# Fitting a helical minibinder to an oxidoreductase subunit

The surface this binder covers centres on a helix with an exposed tryptophan, flanked by charged side chains and loops with accessible backbone. It belongs to NAD(P)H-dependent oxidoreductase subunit E from Heimdallarchaeum.

Target sequence: MNADFNIDSILARYNFDSSALIQILSDAQDKYGYLPREVLEDISQKIEVPLSKMWGVISFYALFKLKPPAKYNITVCQGTACHVSGAKRNLDYIESKLNLKAGEHSPDGKYSLETVACIGSCALAPTIVINGKVYGRNTVKTIDKLLSGLEEGEKNE

Starting minibinder, 63 residues: HIIEIISTYIKYIRVRKKFEKELKKVDKTGKEDEKSWKMLIKLNEQMRKLREEMRILLQMLLN

Here is the predicted structure of the unmutated complex.
């Protein structure tokens, strides 16, 4: 735990200067993928910035992530072409299947679900993206097969 | 869309006040417990969602 969360090199890069808080937080997030509580508390103590002030910065900038990345990151396109092709039905199915609302991470850390306005691939509508891989022309049946395949990978020993 | 923008802004202000109240509790201890941490994350996510909703509504109004 403590060896995995070593922030001192990042703080030293900015001379432990509280005026660089945004840059410090950004570099810490790049290193760990998100901002763990222990890292935020360590930064607060070492550059002498109250946690409340750090939270003010974190809440103002939407780029900061406070939850660890999920194992499977699912993105559903909700652009106009995807909408008329059934993206809402696909999203509703995914939310029901995973018991997860768009914008959320599942409690077990396996899934995150989000929507985006347009992927720019209208010929592939409706699209979803799983861990960066694009799947086009999806129906509820193809999505069910994709999600079931993720579950099979989980069980594969 | 104007009524929706005003409604969303009022919701944002309400959530922001809860967030600031929780931060005052954290400042008293100088440390976050698990309950406060989860509450701050939840409120931060609500504020982020409401800001994005306002941005979209304003964009629709200006276009």
């Amino acid at each position: 735990m403590n060896a995995d969360f070593n922030i001192d090199s990042i703080l030293a890069r900015y001379n432990f200067d509280s005026s660089a808080l945004i840059q410090i937080l950004s570099d810490a997030q790049d290193k760990y993928g998100y901002l763990p509580r222990e890292v935020l508390e360590d930064i607060s103590q070492k550059i002498e910035v109250p946690l409340s002030k750090m939270w003010g910065v974190i809440s103002f900038y939407a780029l900061f992530k406070l939850k660890p990345p999920a194992k499977y990151n699912i993105t559903v396109c909700q652009g106009t072409a995807c909408h008329v092709s059934g993206a809402k039905r696909n999203l509703d199915y995914i939310e029901s299947k995973l018991n997860l609302k768009a914008g959320e991470h599942s409690p077990d850390g396996k899934y995150s679900l989000e929507t985006v306005a347009c992927i720019g691939s209208c010929a592939l509508a409706p699209t979803i993206v799983i861990n960066g891989k694009v799947y086009g022309r999806n129906t509820v049946k193809t999505i069910d097969k994709l999600l079931s395949g993720l579950e099979e990978g989980e069980k594969n020993e | 869309h104007i009524i929706e923008i005003i409604s969303t802004y009022i919701k944002y202000i309400r959530v922001r006040k809860k967030f600031e109240k929780e931060l005052k509790k954290v400042d008293k201890t100088g440390k976050e417990d698990e309950k406060s941490w989860k509450m701050l994350i939840k409120l931060n996510e609500q504020m982020r969602k409401l800001r994005e909703e306002m941005r979209i509504l304003l964009q629709m109004l200006l276009n």

All structures and outcomes here are computed from predictions of the interface, not measured.

At the start, the binder surrounds target W55 with F19 and L23 from its first helix, E32 from the connecting loop, and W37, L40 and N44 from its second helix. Binder E34 and E45 form salt bridges with target R37 and K67, respectively. Each variant is built on, and compared with, the best design so far. Residues belong to the binder unless marked as the target's.

## The loop and the helices around target W55

Once E32W+K49R is introduced, the predicted interaction strengthens. E32 hydrogen-bonds to target W55 but sits near the like charge of target E41. Tryptophan removes that likely repulsion, lies against target L51, S52 and W55, and makes a backbone hydrogen bond to target R37. R49, on the second helix, only grazes target A102. Their contributions are not separated, and both carry forward.

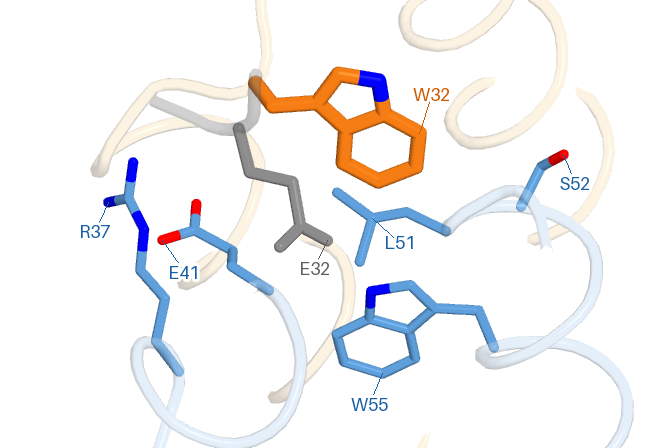
E32W with target R37, E41, L51, S52 and W55, showing the old side chain in gray, the new in orange and target residues in blue. Throughout, dashed lines are the polar contacts of just the one model drawn; only those that persist from model to model count as bonds in the text.

If L23I+L40K is made, the binder is expected to bind far worse. Both leucines rest against target W55, and the variant has no reliable placement on the target. Putting a charge beside that ring may be costly, as may the differently branched isoleucine.

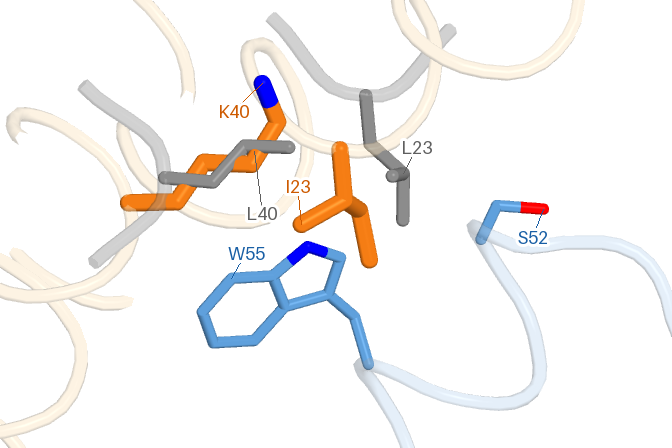
L23I+L40K with target S52 and W55.

The W32D+Q59Y variant is predicted to bind worse. Aspartate gains a salt bridge to target R37, but gives up packing on target L51, S52 and W55 and returns negative charge near target E41. Position 59 only brushes target T80 either way, making the loop the likelier cause.

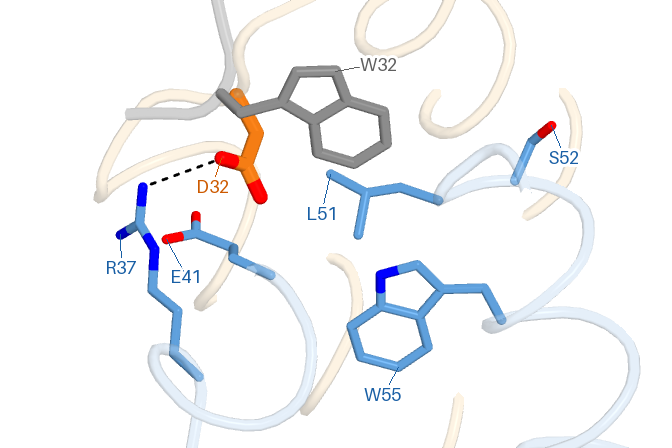
W32D with target R37, E41, L51, S52 and W55.

## Along the second helix

Per the model, I41M+R51Y greatly impairs recognition of the target. Methionine keeps isoleucine's contacts with target W55, L66 and K67. Tyrosine loses the arginine's hydrogen bond to the backbone of target S59 and finds no lasting partner, which suggests that position 51 is responsible.

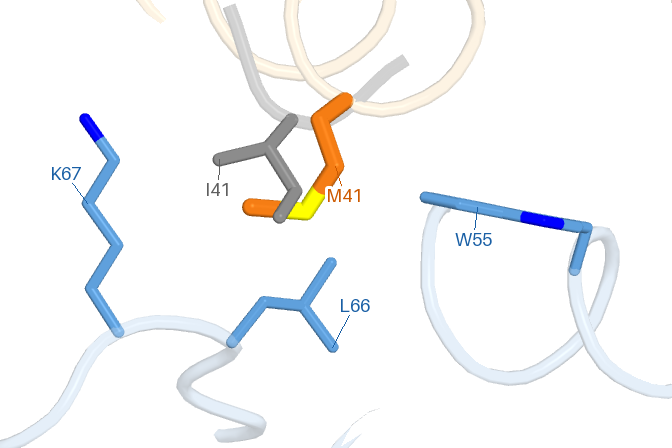
I41M with target W55, L66 and K67.

Here's what R49E does to this binder: it lowers predicted affinity. Arginine skims target A102, and glutamate makes similarly faint contact with target A102, G103 and T115. These contacts explain little, though nearby acidic residues on the target may favor a positive charge.

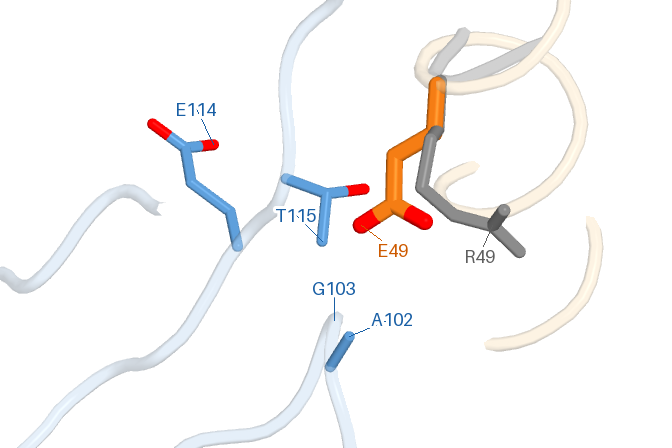
R49E with target A102, G103, E114 and T115, with the old binder laid onto the new pose.

Once L23F+I41N is introduced, the modelled interaction weakens sharply, and no dependable pose emerges. Phenylalanine adds bulk where leucine meets target S52 and W55, while asparagine puts a polar group where isoleucine meets target W55, L66 and K67. Either could disrupt the packing.

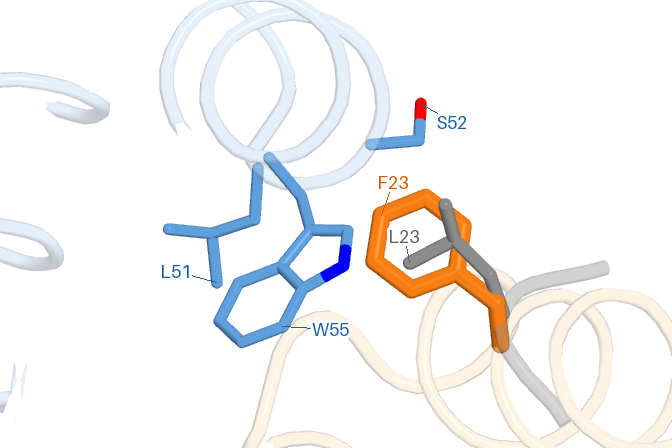
L23F with target L51, S52 and W55.

If N44S is made, the binder is predicted to bind worse. Asparagine sits against target S59, which the shorter serine hardly reaches. R48 also loses hydrogen bonds to the backbone of target I58 and Y61, so N44 may help seat this stretch of helix.

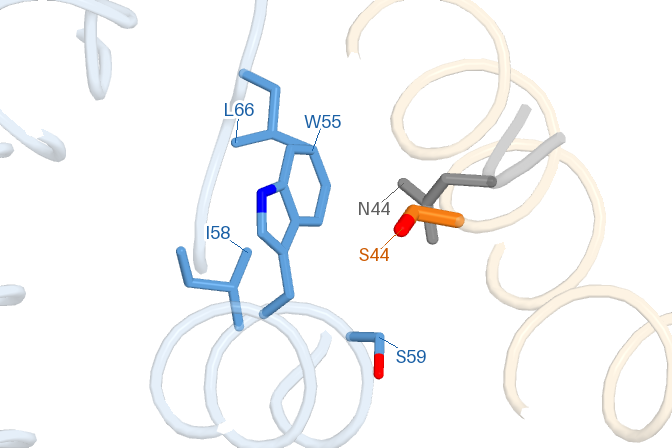
N44S with target W55, I58, S59 and L66.

The E45R variant is computed to bind far worse and cannot be placed with confidence. Glutamate forms a salt bridge with target K67, so arginine probably turns attraction into repulsion while also demanding more room.

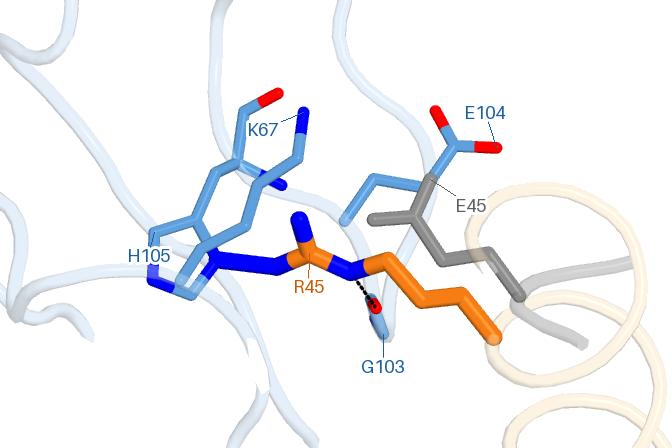
E45R with target K67, G103, E104 and H105.

Per the model, L40S+N44Y impairs recognition. Serine still touches target W55, and tyrosine spreads across target W55, S59 and L66. However, F19 loses target S59, and W32 loses its backbone hydrogen bond to target R37. The larger ring may displace its neighbors, or serine may offer too little nonpolar surface.

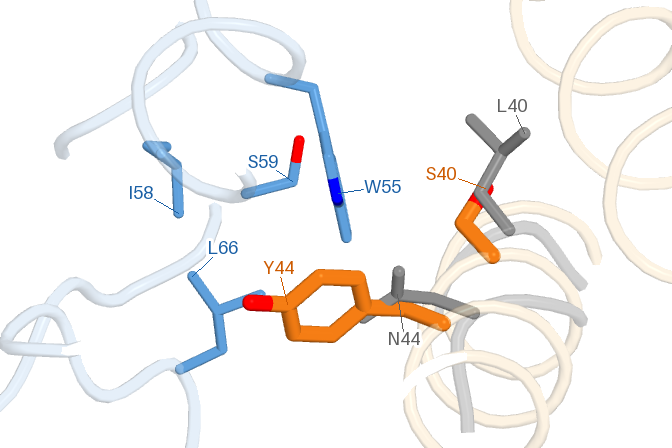
L40S+N44Y with target W55, I58, S59 and L66.

Here's what D27I+R48E does: it lowers expected affinity. On the first helix, isoleucine still touches target S52 but loses aspartate's hydrogen bond to it. R48 bonds to the backbone of target I58, Y61, A62 and F64, whereas glutamate, unable to donate to backbone carbonyls, makes only glancing contact. That looks like the larger loss, though it is not tested alone.

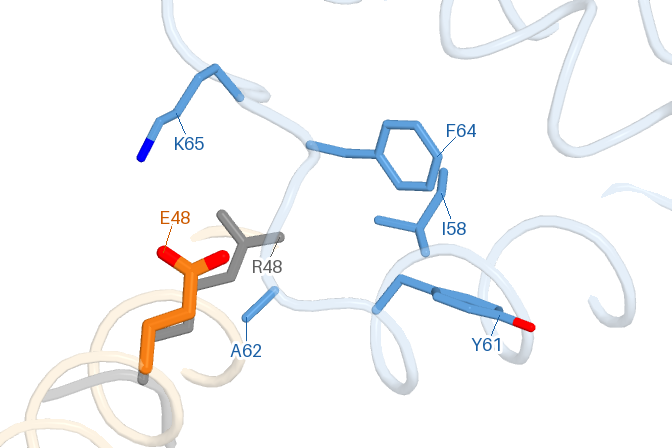
R48E with target I58, Y61, A62, F64 and K65.

## The loop beside target R37 and E41

The W32F+L40S variant is predicted to bind far worse. Phenylalanine packs against target R37, E41, L51 and W55, and serine still meets target W55, while W37 loses target E41 and L51. The contacts do not explain so large a drop, but both variants containing L40S fare poorly.

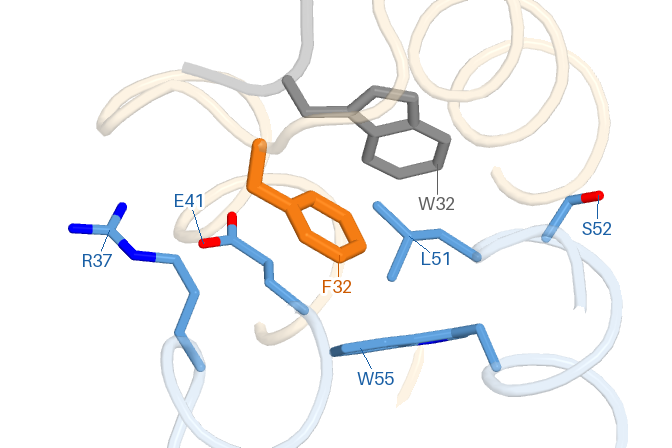
W32F with target R37, E41, L51, S52 and W55.

Once W32M is introduced, the computed interaction strengthens, and this becomes the best design so far. Methionine keeps the packing on target L51 and W55, trades target S52 for R37, and adds a backbone hydrogen bond to target E41. V26 now reaches target L51, and D27 bonds to the backbone of target L51 and S52. A slimmer, flexible side chain may let the loop and first helix settle more snugly.

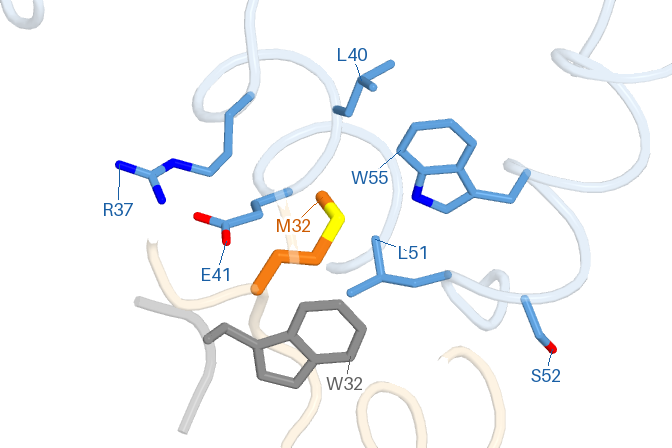
W32M with target R37, L40, E41, L51, S52 and W55.

## The patches at target E104 and S52

If I41Y+E45A is made, the binder is expected to bind better. In the M32 design, I41 packs only against target L66. Tyrosine also reaches target K67 and E104 and hydrogen-bonds to the backbone of target H105. Alanine gives up the salt bridge to target K67 but fits against target G103 and E104, where a glutamate would plausibly be repelled. Neither is tested alone, and both carry forward.

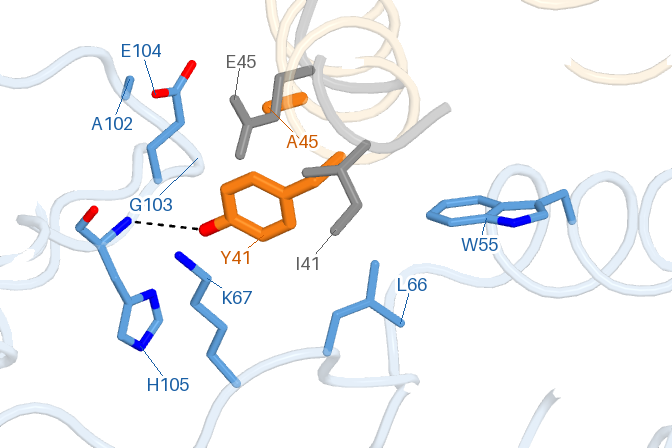
I41Y+E45A with target L66, K67, G103, E104 and H105.

The L23F+Y41E variant binds far worse in the prediction. Glutamate touches only target W55, losing all of tyrosine's partners, perhaps because it is shorter and shares the charge of target E104. Phenylalanine keeps leucine's contacts and adds target G56, but V26 and D27 lose contacts with target L51 and S52, so crowding may contribute.

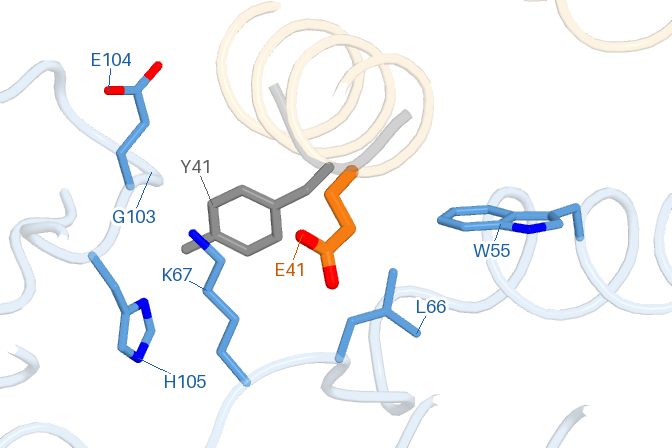
Y41E with target W55, L66, K67, E104 and H105.

Per the model, L23A+E34D leaves recognition roughly intact. Alanine keeps target S52 but no longer reaches target W55, and aspartate preserves the salt bridge to target R37. The other residues around the target's tryptophan apparently suffice. Neither substitution is kept.

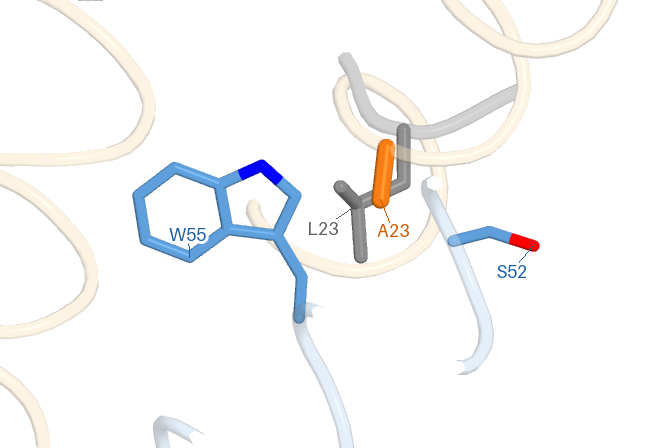
L23A with target S52 and W55.

Here's what L23A+E52V does: it leaves predicted affinity about the same, and the pair is not kept. Alanine again loses target W55. Position 52, on the second helix, only brushes the area around target T115 with either side chain, which may explain its tolerance.

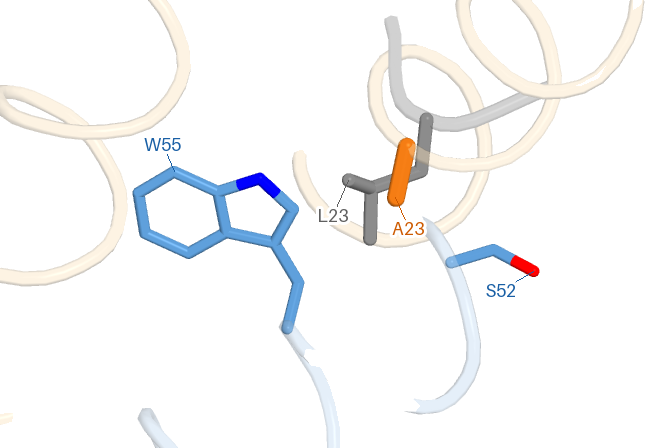
L23A beside target S52 and W55.

## What this target wants from a binder

The best design overall carries E32M+I41Y+E45A+K49R. It is predicted to bind far better than the starting design, with a confidently modelled interface.

Final sequence: HIIEIISTYIKYIRVRKKFEKELKKVDKTGKMDEKSWKMLYKLNAQMRRLREEMRILLQMLLN

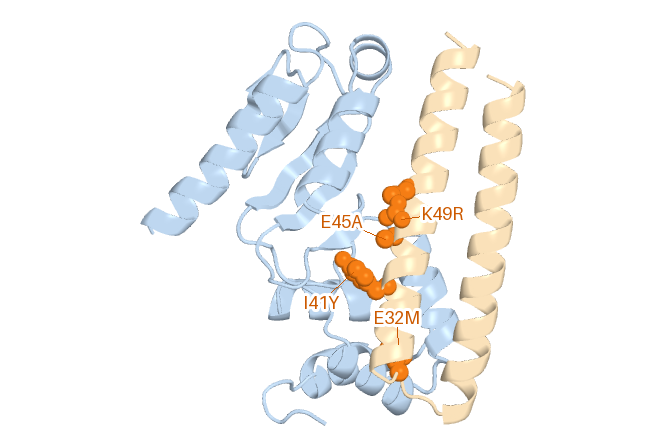
The final complex, with the target in pale blue, the binder in pale orange and side chains that differ from the start as orange spheres.

The predictions favor a largely nonpolar collar around target W55, built from F19, L23, M32, W37 and L40. At position 32, methionine does better than tryptophan, and designs with an acid there do worse. Toward target E104, they favor tyrosine at 41 paired with a small residue at 45, plus arginine at 49, which forms a salt bridge with that glutamate in the final design. They also favor keeping the polar anchors: D27 at target S52, an acid at 34 facing target R37, N44 at target S59, and R48 and R51 on the target backbone.

Single substitutions argue against glutamate at 49, serine at 44 and arginine at 45. Paired substitutions argue, less directly, against serine or lysine at 40, asparagine or glutamate at 41, and replacing R48 or R51. Position 23 tolerates shrinking to alanine, while isoleucine and phenylalanine there appear only in variants predicted to bind far worse.